# Antibody Fv variants against the clostridial UPF0251 protein GX581_04255

Target, GX581_04255 (possibly one domain of the protein): MSRPRKFRKVCQMPDNSRFGPLDAPEGINDYVNMTVDEYETIRLIDLEGFNQEECAQQMNVARTTVQGIYVNARRKLAESLVEGKGLLIDGGEYTLCEEADDVCGPGCRRRRRGQGGNHRRGR

Starting Fv: VH: EVQLVESGGGLVQPGGSLRLSCAASGFTFSDYSMNWVRQAPGKGLEWVSWIFSDGSFTVYADSVKGRFTISRDNAKNSLSLQMNSLRDEDTAVYYCARFGRQGAGWGMDVWGQGTTVTVSS VL: DIQMTQSPSSVSASVGDRVTITCRASQGVTDDLAWYQQKPGKAPKFLIKAASNLYSGVPSRFSGSGSGTDFTLTISSLQPEDFATYYCLQRYFYPYTFGGGTKVEIK

Computed backbone of the complex, before any changes:
Amino acid sequence: MSRPRKFRKVCQMPDNSRFGPLDAPEGINDYVNMTVDEYETIRLIDLEGFNQEECAQQMNVARTTVQGIYVNARRKLAESLVEGKGLLIDGGEYTLCEEADDVCGPGCRRRRRGQGGNHRRGR
Amino acid sequence: EVQLVESGGGLVQPGGSLRLSCAASGFTFSDYSMNWVRQAPGKGLEWVSWIFSDGSFTVYADSVKGRFTISRDNAKNSLSLQMNSLRDEDTAVYYCARFGRQGAGWGMDVWGQGTTVTVSS
Amino acid sequence: DIQMTQSPSSVSASVGDRVTITCRASQGVTDDLAWYQQKPGKAPKFLIKAASNLYSGVPSRFSGSGSGTDFTLTISSLQPEDFATYYCLQRYFYPYTFGGGTKVEIK
């Protein structure tokens, strides 16, 4: 298959970019870096109940790509949780649905803030 | 064109202070997390500090923690590094670099040309 | 801290040679590894992202591979403009850490 490289389609940036143990006695010393597209696979599969094929369709990538992203995301979650490390969400190869000319998929069921939010150019 | 330009380097005595600046242009600065990376003469690269895109969170290398403060002013498109209690081992070329996002989010995709800090008695 | 060990520290090779550089992490970093190229007197340039994906505009003679702890950068046919020092960087944990660098010299 000879396709152009695809950026993973993500609904929006997470509302919170840092997570960590509340009971860390001296604060959080280490942060595992989870990318935005890794976070999105966790949201779609583990929270919204998508299977990997549905997630791939939503994110506009191959299912095998989702499988790779998801495995890495789960490892990072597990390390953060089990080892008491912070989790920082930043980076990755993605494009935001809101910034693309594409239709947002069913996985983007969220309350949109600022329903006239794209008026900045066309006032 | 996307650009980062560092300034504020110079000669300083041990124990002294300097403030480095990095002017950003050609992109929406407030969308990007930023880094300082340094390179001592004849040595490799050392990551120094990182700041989140809105300035709300910072991380430092152990070698500079407590002495250096990274900050940003998104209204002025500028990144700063306040360096206090300078030591001989802080002598280096200091680069500012942005982390890419979306298609470039795995690395520092734009670097400045660097500014030189010399700590010498 | 995750330590990144590069080898060799330097290599001399001829134009057209295949050059392989390795980077080993002291613990697993998934594919959160980048490669940079730095020419003398210049800022580093981003070369490879996510262990194996070429950054935009990078010639196809460069390739990266690996995951976990062992990574390689390969230049399939060395060109005169490839004389530089190459660094790996892990972005899995703060603090981010560079490898010590590998200097590629063309004979």

The site spans target strands carrying Tyr31 to Asn33, Leu88 and Asp90, a helical face carrying Asn72, Arg75, Lys76 and Glu79, and a loop from Gly91 to Glu93. At the start, CDR-L3 pairs with the backbone of Tyr31 and Asn33, CDR-L1 meets the helix, CDR-H2 covers Ser17, Arg18 and Leu88, and CDR-H3 follows the loop.

Antibody residues take the prefix H: (heavy) or L: (light) and are numbered sequentially along each chain. Unprefixed residues belong to the target. Each mutant is built on and compared with the reference, the best design so far. All structures and outcomes are computed predictions, untested by experiment.

1. The H:Trp50Val mutant is dropped, as it is predicted to bind the target worse. In the reference, this CDR-H2 tryptophan lies against Leu88. The mutant cannot be placed reliably, so its contacts are unknown, but valine is probably too short to cover the leucine as the broad indole ring does.

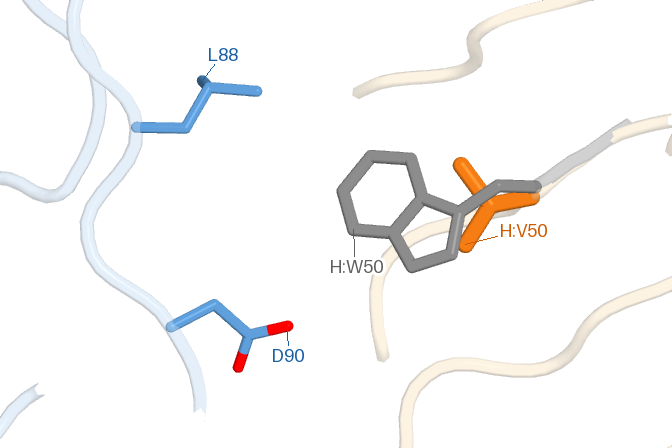
H:Trp50Val beside Leu88 and Asp90, with the old side chain in gray, the new one in orange and target residues in blue. Throughout, dashed lines are the polar contacts of just the one model drawn; the text follows the consensus of the predictions, so the two can differ.

2. Against the reference, H:Phe52Ser + L:Arg91Tyr loses on predicted affinity and is set aside. The pair removes a CDR-H2 ring that rests on Ser17 and a CDR-L3 charge that forms a salt bridge with Asp90. No dependable structure emerges. Loss of the salt bridge is a plausible cause, but the two mutations' effects cannot be separated.

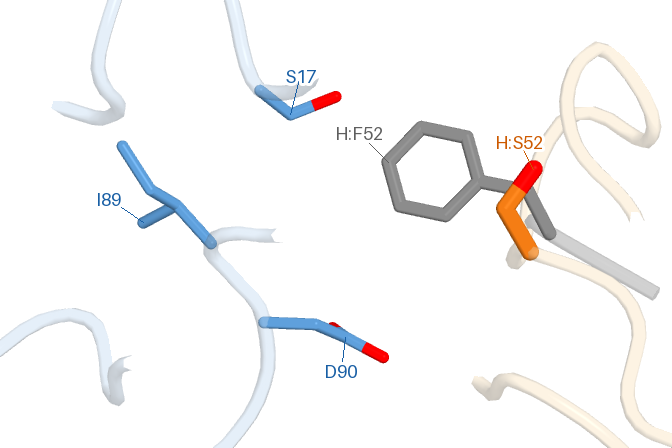
H:Phe52Ser with the target's Ser17, Ile89 and Asp90.

3. With H:Ser33Arg + H:Ser56Arg, the modelled complex weakens, and the reference stands. H:Ser33 in CDR-H1 hydrogen-bonds to Asp90, while H:Ser56 in CDR-H2 only grazes Arg18. The mutant's placement is uncertain. Despite its complementary charge, the first arginine may be too long to fit beside Asp90, and the second may repel Arg18.

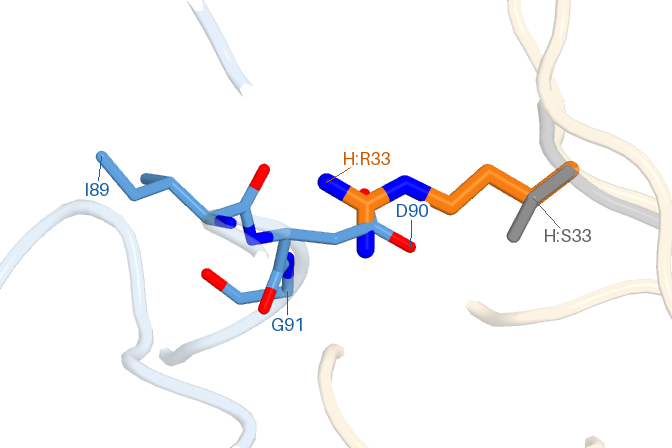
H:Ser33Arg overlaid on the reference pose, near Ile89, Asp90 and Gly91.

4. The predicted consequence of L:Phe93Tyr is roughly preserved binding, so phenylalanine stays. Its ring, in CDR-L3, contacts Tyr31, Val32 and Lys85. The added hydroxyl appears to offer no net benefit, although the mutant's structure is too uncertain to show where it points.

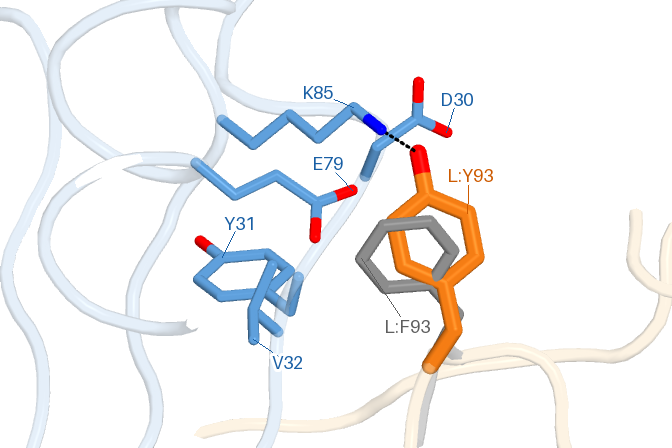
L:Phe93Tyr among Asp30, Tyr31, Val32, Glu79 and Lys85.

5. In the H:Phe52His mutant, predicted recognition of the target improves, and this becomes the reference. Where phenylalanine rests on Ser17, histidine only brushes it. Elsewhere, H:Trp106 loses its packing against Gly92 and L:Asn53 its hydrogen bond to Glu93. These losses do not explain the gain, though a smaller, more polar ring may be better suited beside a serine.

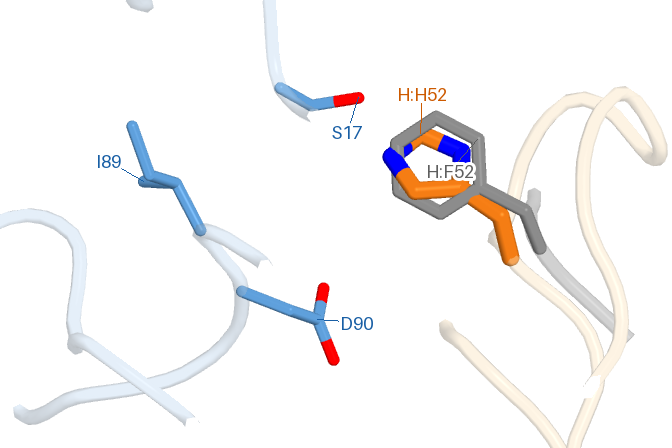
H:Phe52His with the target's Ser17, Ile89 and Asp90.

6. The L:Tyr92Leu mutant is dropped, as it is expected to bind far worse. This CDR-L3 tyrosine links two parts of the site: it lies against Val32, Lys76 and Glu79, hydrogen-bonds to Arg75 and Glu79, and pairs its backbone with that of Asn33. The mutant has no trustworthy pose. Leucine could in principle keep the backbone bond, so the missing ring and hydroxyl are the likelier cost.

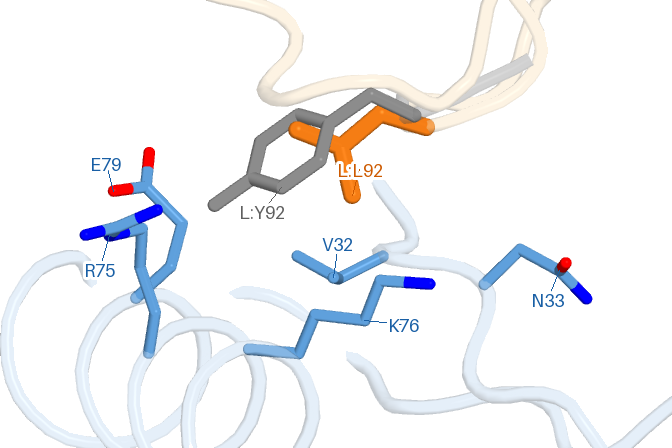
L:Tyr92Leu with Val32, Asn33, Arg75, Lys76 and Glu79.

7. Against the reference, H:Ser56Lys + H:Gly105Ile loses heavily on computed affinity and is discarded. Both original residues make only glancing contact, H:Ser56 with Arg18 and H:Gly105, in CDR-H3, with the Gly91 to Glu93 loop. The new contacts cannot be established. A branched side chain may crowd that loop or restrict the CDR-H3 backbone, and lysine near Arg18 may add repulsion.

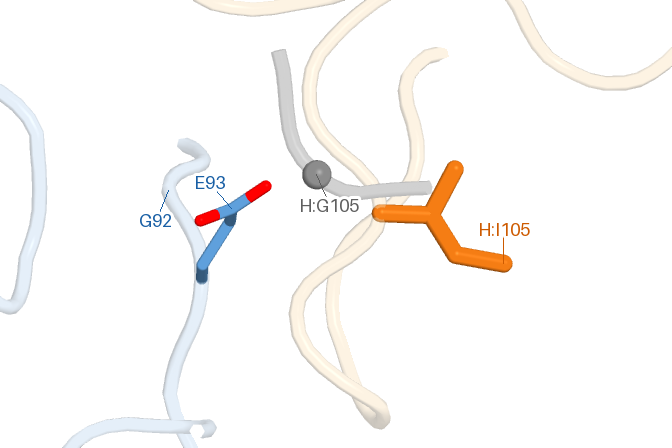
H:Gly105Ile next to the target's Gly92 and Glu93.

8. Owing to H:Gly103Asp + L:Asn53Gly, the modelled complex strengthens, and both mutations enter the reference. In CDR-H3, H:Gly103 scarcely reaches Phe7 and Glu93, whereas aspartate packs against Phe7, albeit near the like charge of Glu93. In CDR-L2, L:Asn53 lies against Arg5, and its replacement holds no steady contact. Hydrogen bonds also appear from H:His52 to Ser17 and from H:Gln102 to Thr95. The added packing and bonds may outweigh the repulsion, but neither mutation can take the credit alone.

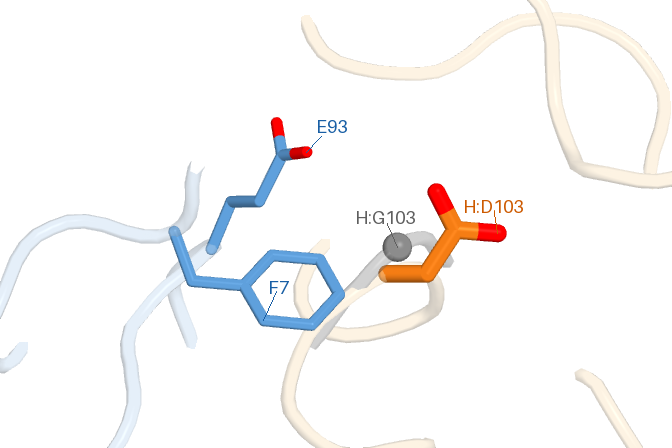
H:Gly103Asp with the target's Phe7 and Glu93.

9. The consequence of L:Thr30Ile is about the same predicted binding, and the reference is unchanged. The CDR-L1 threonine sits against Asn72, and isoleucine extends that contact to Arg75 and Lys76. However, neighboring L:Asp31 loses its hydrogen bond to Asn72, which may cancel the benefit of covering more of the helix.

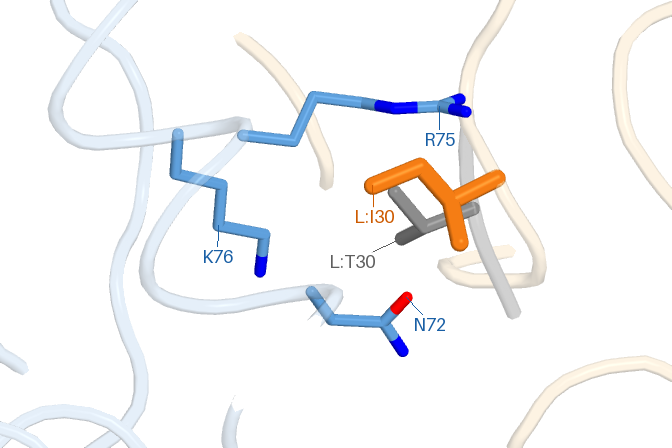
L:Thr30Ile facing Asn72, Arg75 and Lys76.

10. In the H:Asp103Tyr + H:Gly105Lys mutant, computed recognition is far poorer than in the reference, which is retained. Beforehand, H:Asp103 contacts Phe7 and H:Gly105 makes a backbone hydrogen bond with Gly92. No reliable arrangement is found afterward. Both mutants that replace H:Gly105 fare very badly, suggesting that this close backbone approach leaves little room for a side chain, though each carries a second mutation.

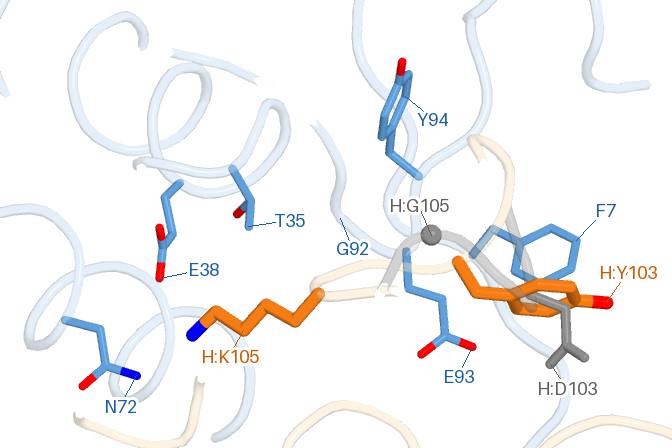
H:Asp103Tyr + H:Gly105Lys overlaid on the reference pose, with Phe7, Thr35, Glu38, Asn72, Gly92, Glu93 and Tyr94.

11. The L:Thr30Glu mutant is dropped, with far worse predicted binding. Glutamate replaces the threonine resting on Asn72, and the resulting pose is uncertain. Although Arg75 and Lys76 offer positive charge nearby, L:Asp31 and L:Asp32 already make this loop acidic, and the latter is close to Glu38. Another carboxylate may add more repulsion than attraction.

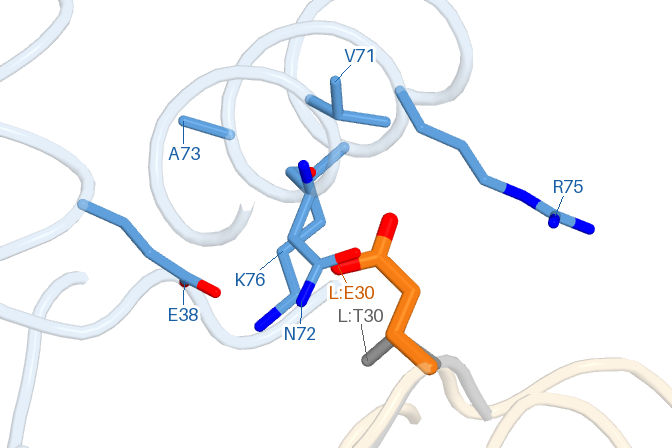
L:Thr30Glu overlaid on the reference pose, near Glu38, Asn72, Arg75 and Lys76.

12. Against the reference, L:Phe93Leu wins on predicted affinity by a wide margin and is carried forward. Phenylalanine here spans Asp30, Tyr31, Val32 and Lys85, while leucine keeps only Asp30 and Val32, so extra contact is not the explanation. A smaller, nonaromatic side chain may let its neighbors L:Tyr92 and L:Tyr94 settle more comfortably along the target strand.

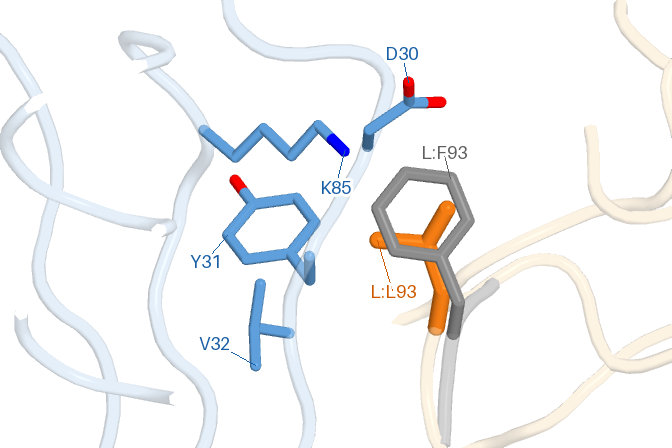
L:Phe93Leu with Asp30, Tyr31, Val32 and Lys85.

13. Owing to L:Tyr96Phe, the complex is predicted to strengthen, and the mutant becomes the reference. Removing the hydroxyl from this CDR-L3 ring ends a hydrogen bond to Asn33 and leaves only a light touch there. The contacts alone do not account for the improvement. Possibly that bond does not repay the cost of stripping water from the hydroxyl.

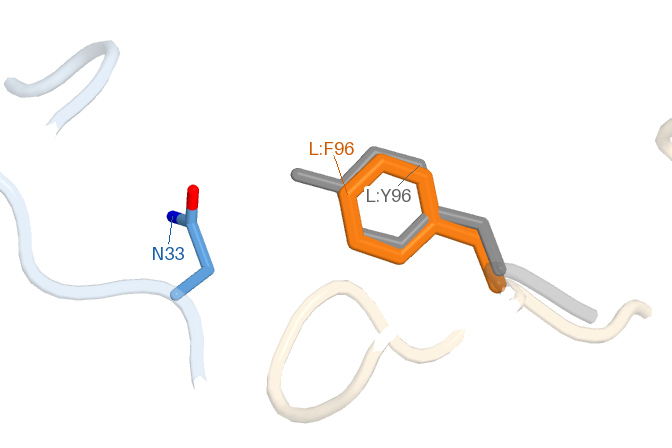
L:Tyr96Phe beside the target's Asn33.

14. The expected consequence of L:Thr30Tyr is weakened binding, so threonine stays. Tyrosine reaches beyond Asn72 to Arg75 and Lys76 and hydrogen-bonds to Glu79. Packing also appears between H:His52 and Ser17 and between L:Tyr94 and Val32. Yet Glu79 loses its hydrogen bond from L:Gln27 and its packing with L:Tyr92, suggesting that the new ring displaces more useful partners.

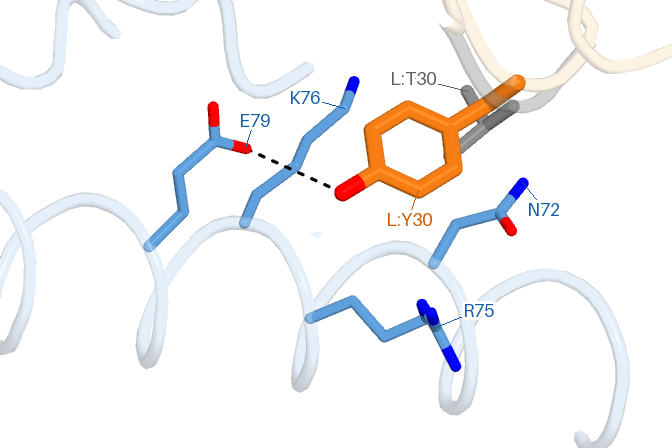
L:Thr30Tyr facing Asn72, Arg75, Lys76 and Glu79.

15. In the L:Leu93Trp mutant, predicted recognition is far poorer than in the reference, and leucine is kept. Leucine fits against Asp30 and Val32, while the tryptophan mutant cannot be positioned with confidence. Excess bulk would fit the whole series at this position, where leucine leads, phenylalanine and tyrosine are about level, and tryptophan brings a large loss.

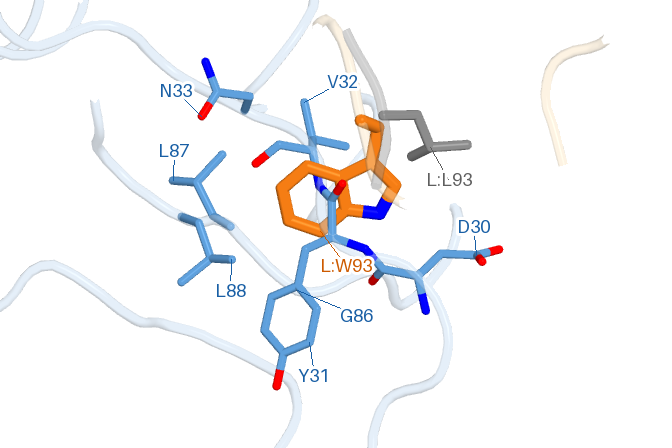
L:Leu93Trp overlaid on the reference pose, with Asp30 to Asn33 and Gly86 to Leu88.

The best design overall is mutant 13, which carries H:Phe52His + H:Gly103Asp + L:Asn53Gly + L:Phe93Leu + L:Tyr96Phe. It is predicted to bind far better than the starting Fv, and its interface is modelled with confidence.

Final Fv: VH: EVQLVESGGGLVQPGGSLRLSCAASGFTFSDYSMNWVRQAPGKGLEWVSWIHSDGSFTVYADSVKGRFTISRDNAKNSLSLQMNSLRDEDTAVYYCARFGRQDAGWGMDVWGQGTTVTVSS VL: DIQMTQSPSSVSASVGDRVTITCRASQGVTDDLAWYQQKPGKAPKFLIKAASGLYSGVPSRFSGSGSGTDFTLTISSLQPEDFATYYCLQRYLYPFTFGGGTKVEIK

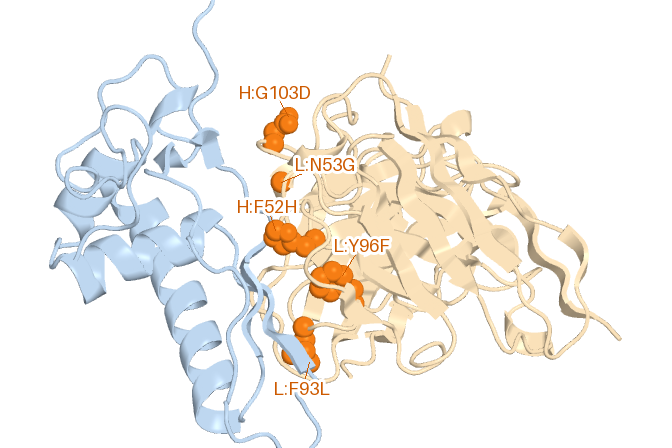
The whole final complex, with the target in pale blue, the Fv in pale orange and side chains that differ from the start as orange spheres.

The predictions favor an interface built around CDR-L3, with L:Tyr92 and L:Tyr94 paired to the backbone of Asn33 and Tyr31. L:92 prefers tyrosine, which also reaches Lys76 and Glu79, over leucine. L:93 does best with a medium aliphatic side chain, and L:96 with a ring lacking the hydroxyl.

Around Leu88 and Asp90, the favored arrangement has a large aromatic at H:50, a small hydrogen-bonding residue at H:33 and a positive charge at L:91, although the last two are tested only in double mutants. Histidine at H:52 is preferred beside Ser17. In CDR-H3, the models favor keeping H:Gly105 against Gly92 and placing aspartate at H:103, the latter supported only together with L:Asn53Gly. Facing the helix, compact, neutral threonine or isoleucine serves at L:30.

The predictions argue against glutamate or tyrosine at L:30, aromatic bulk at L:93 and, less certainly, large side chains at H:105 or positive charge at H:56. On this target, added contacts are a poor guide to predicted affinity when they come at a neighbor's expense.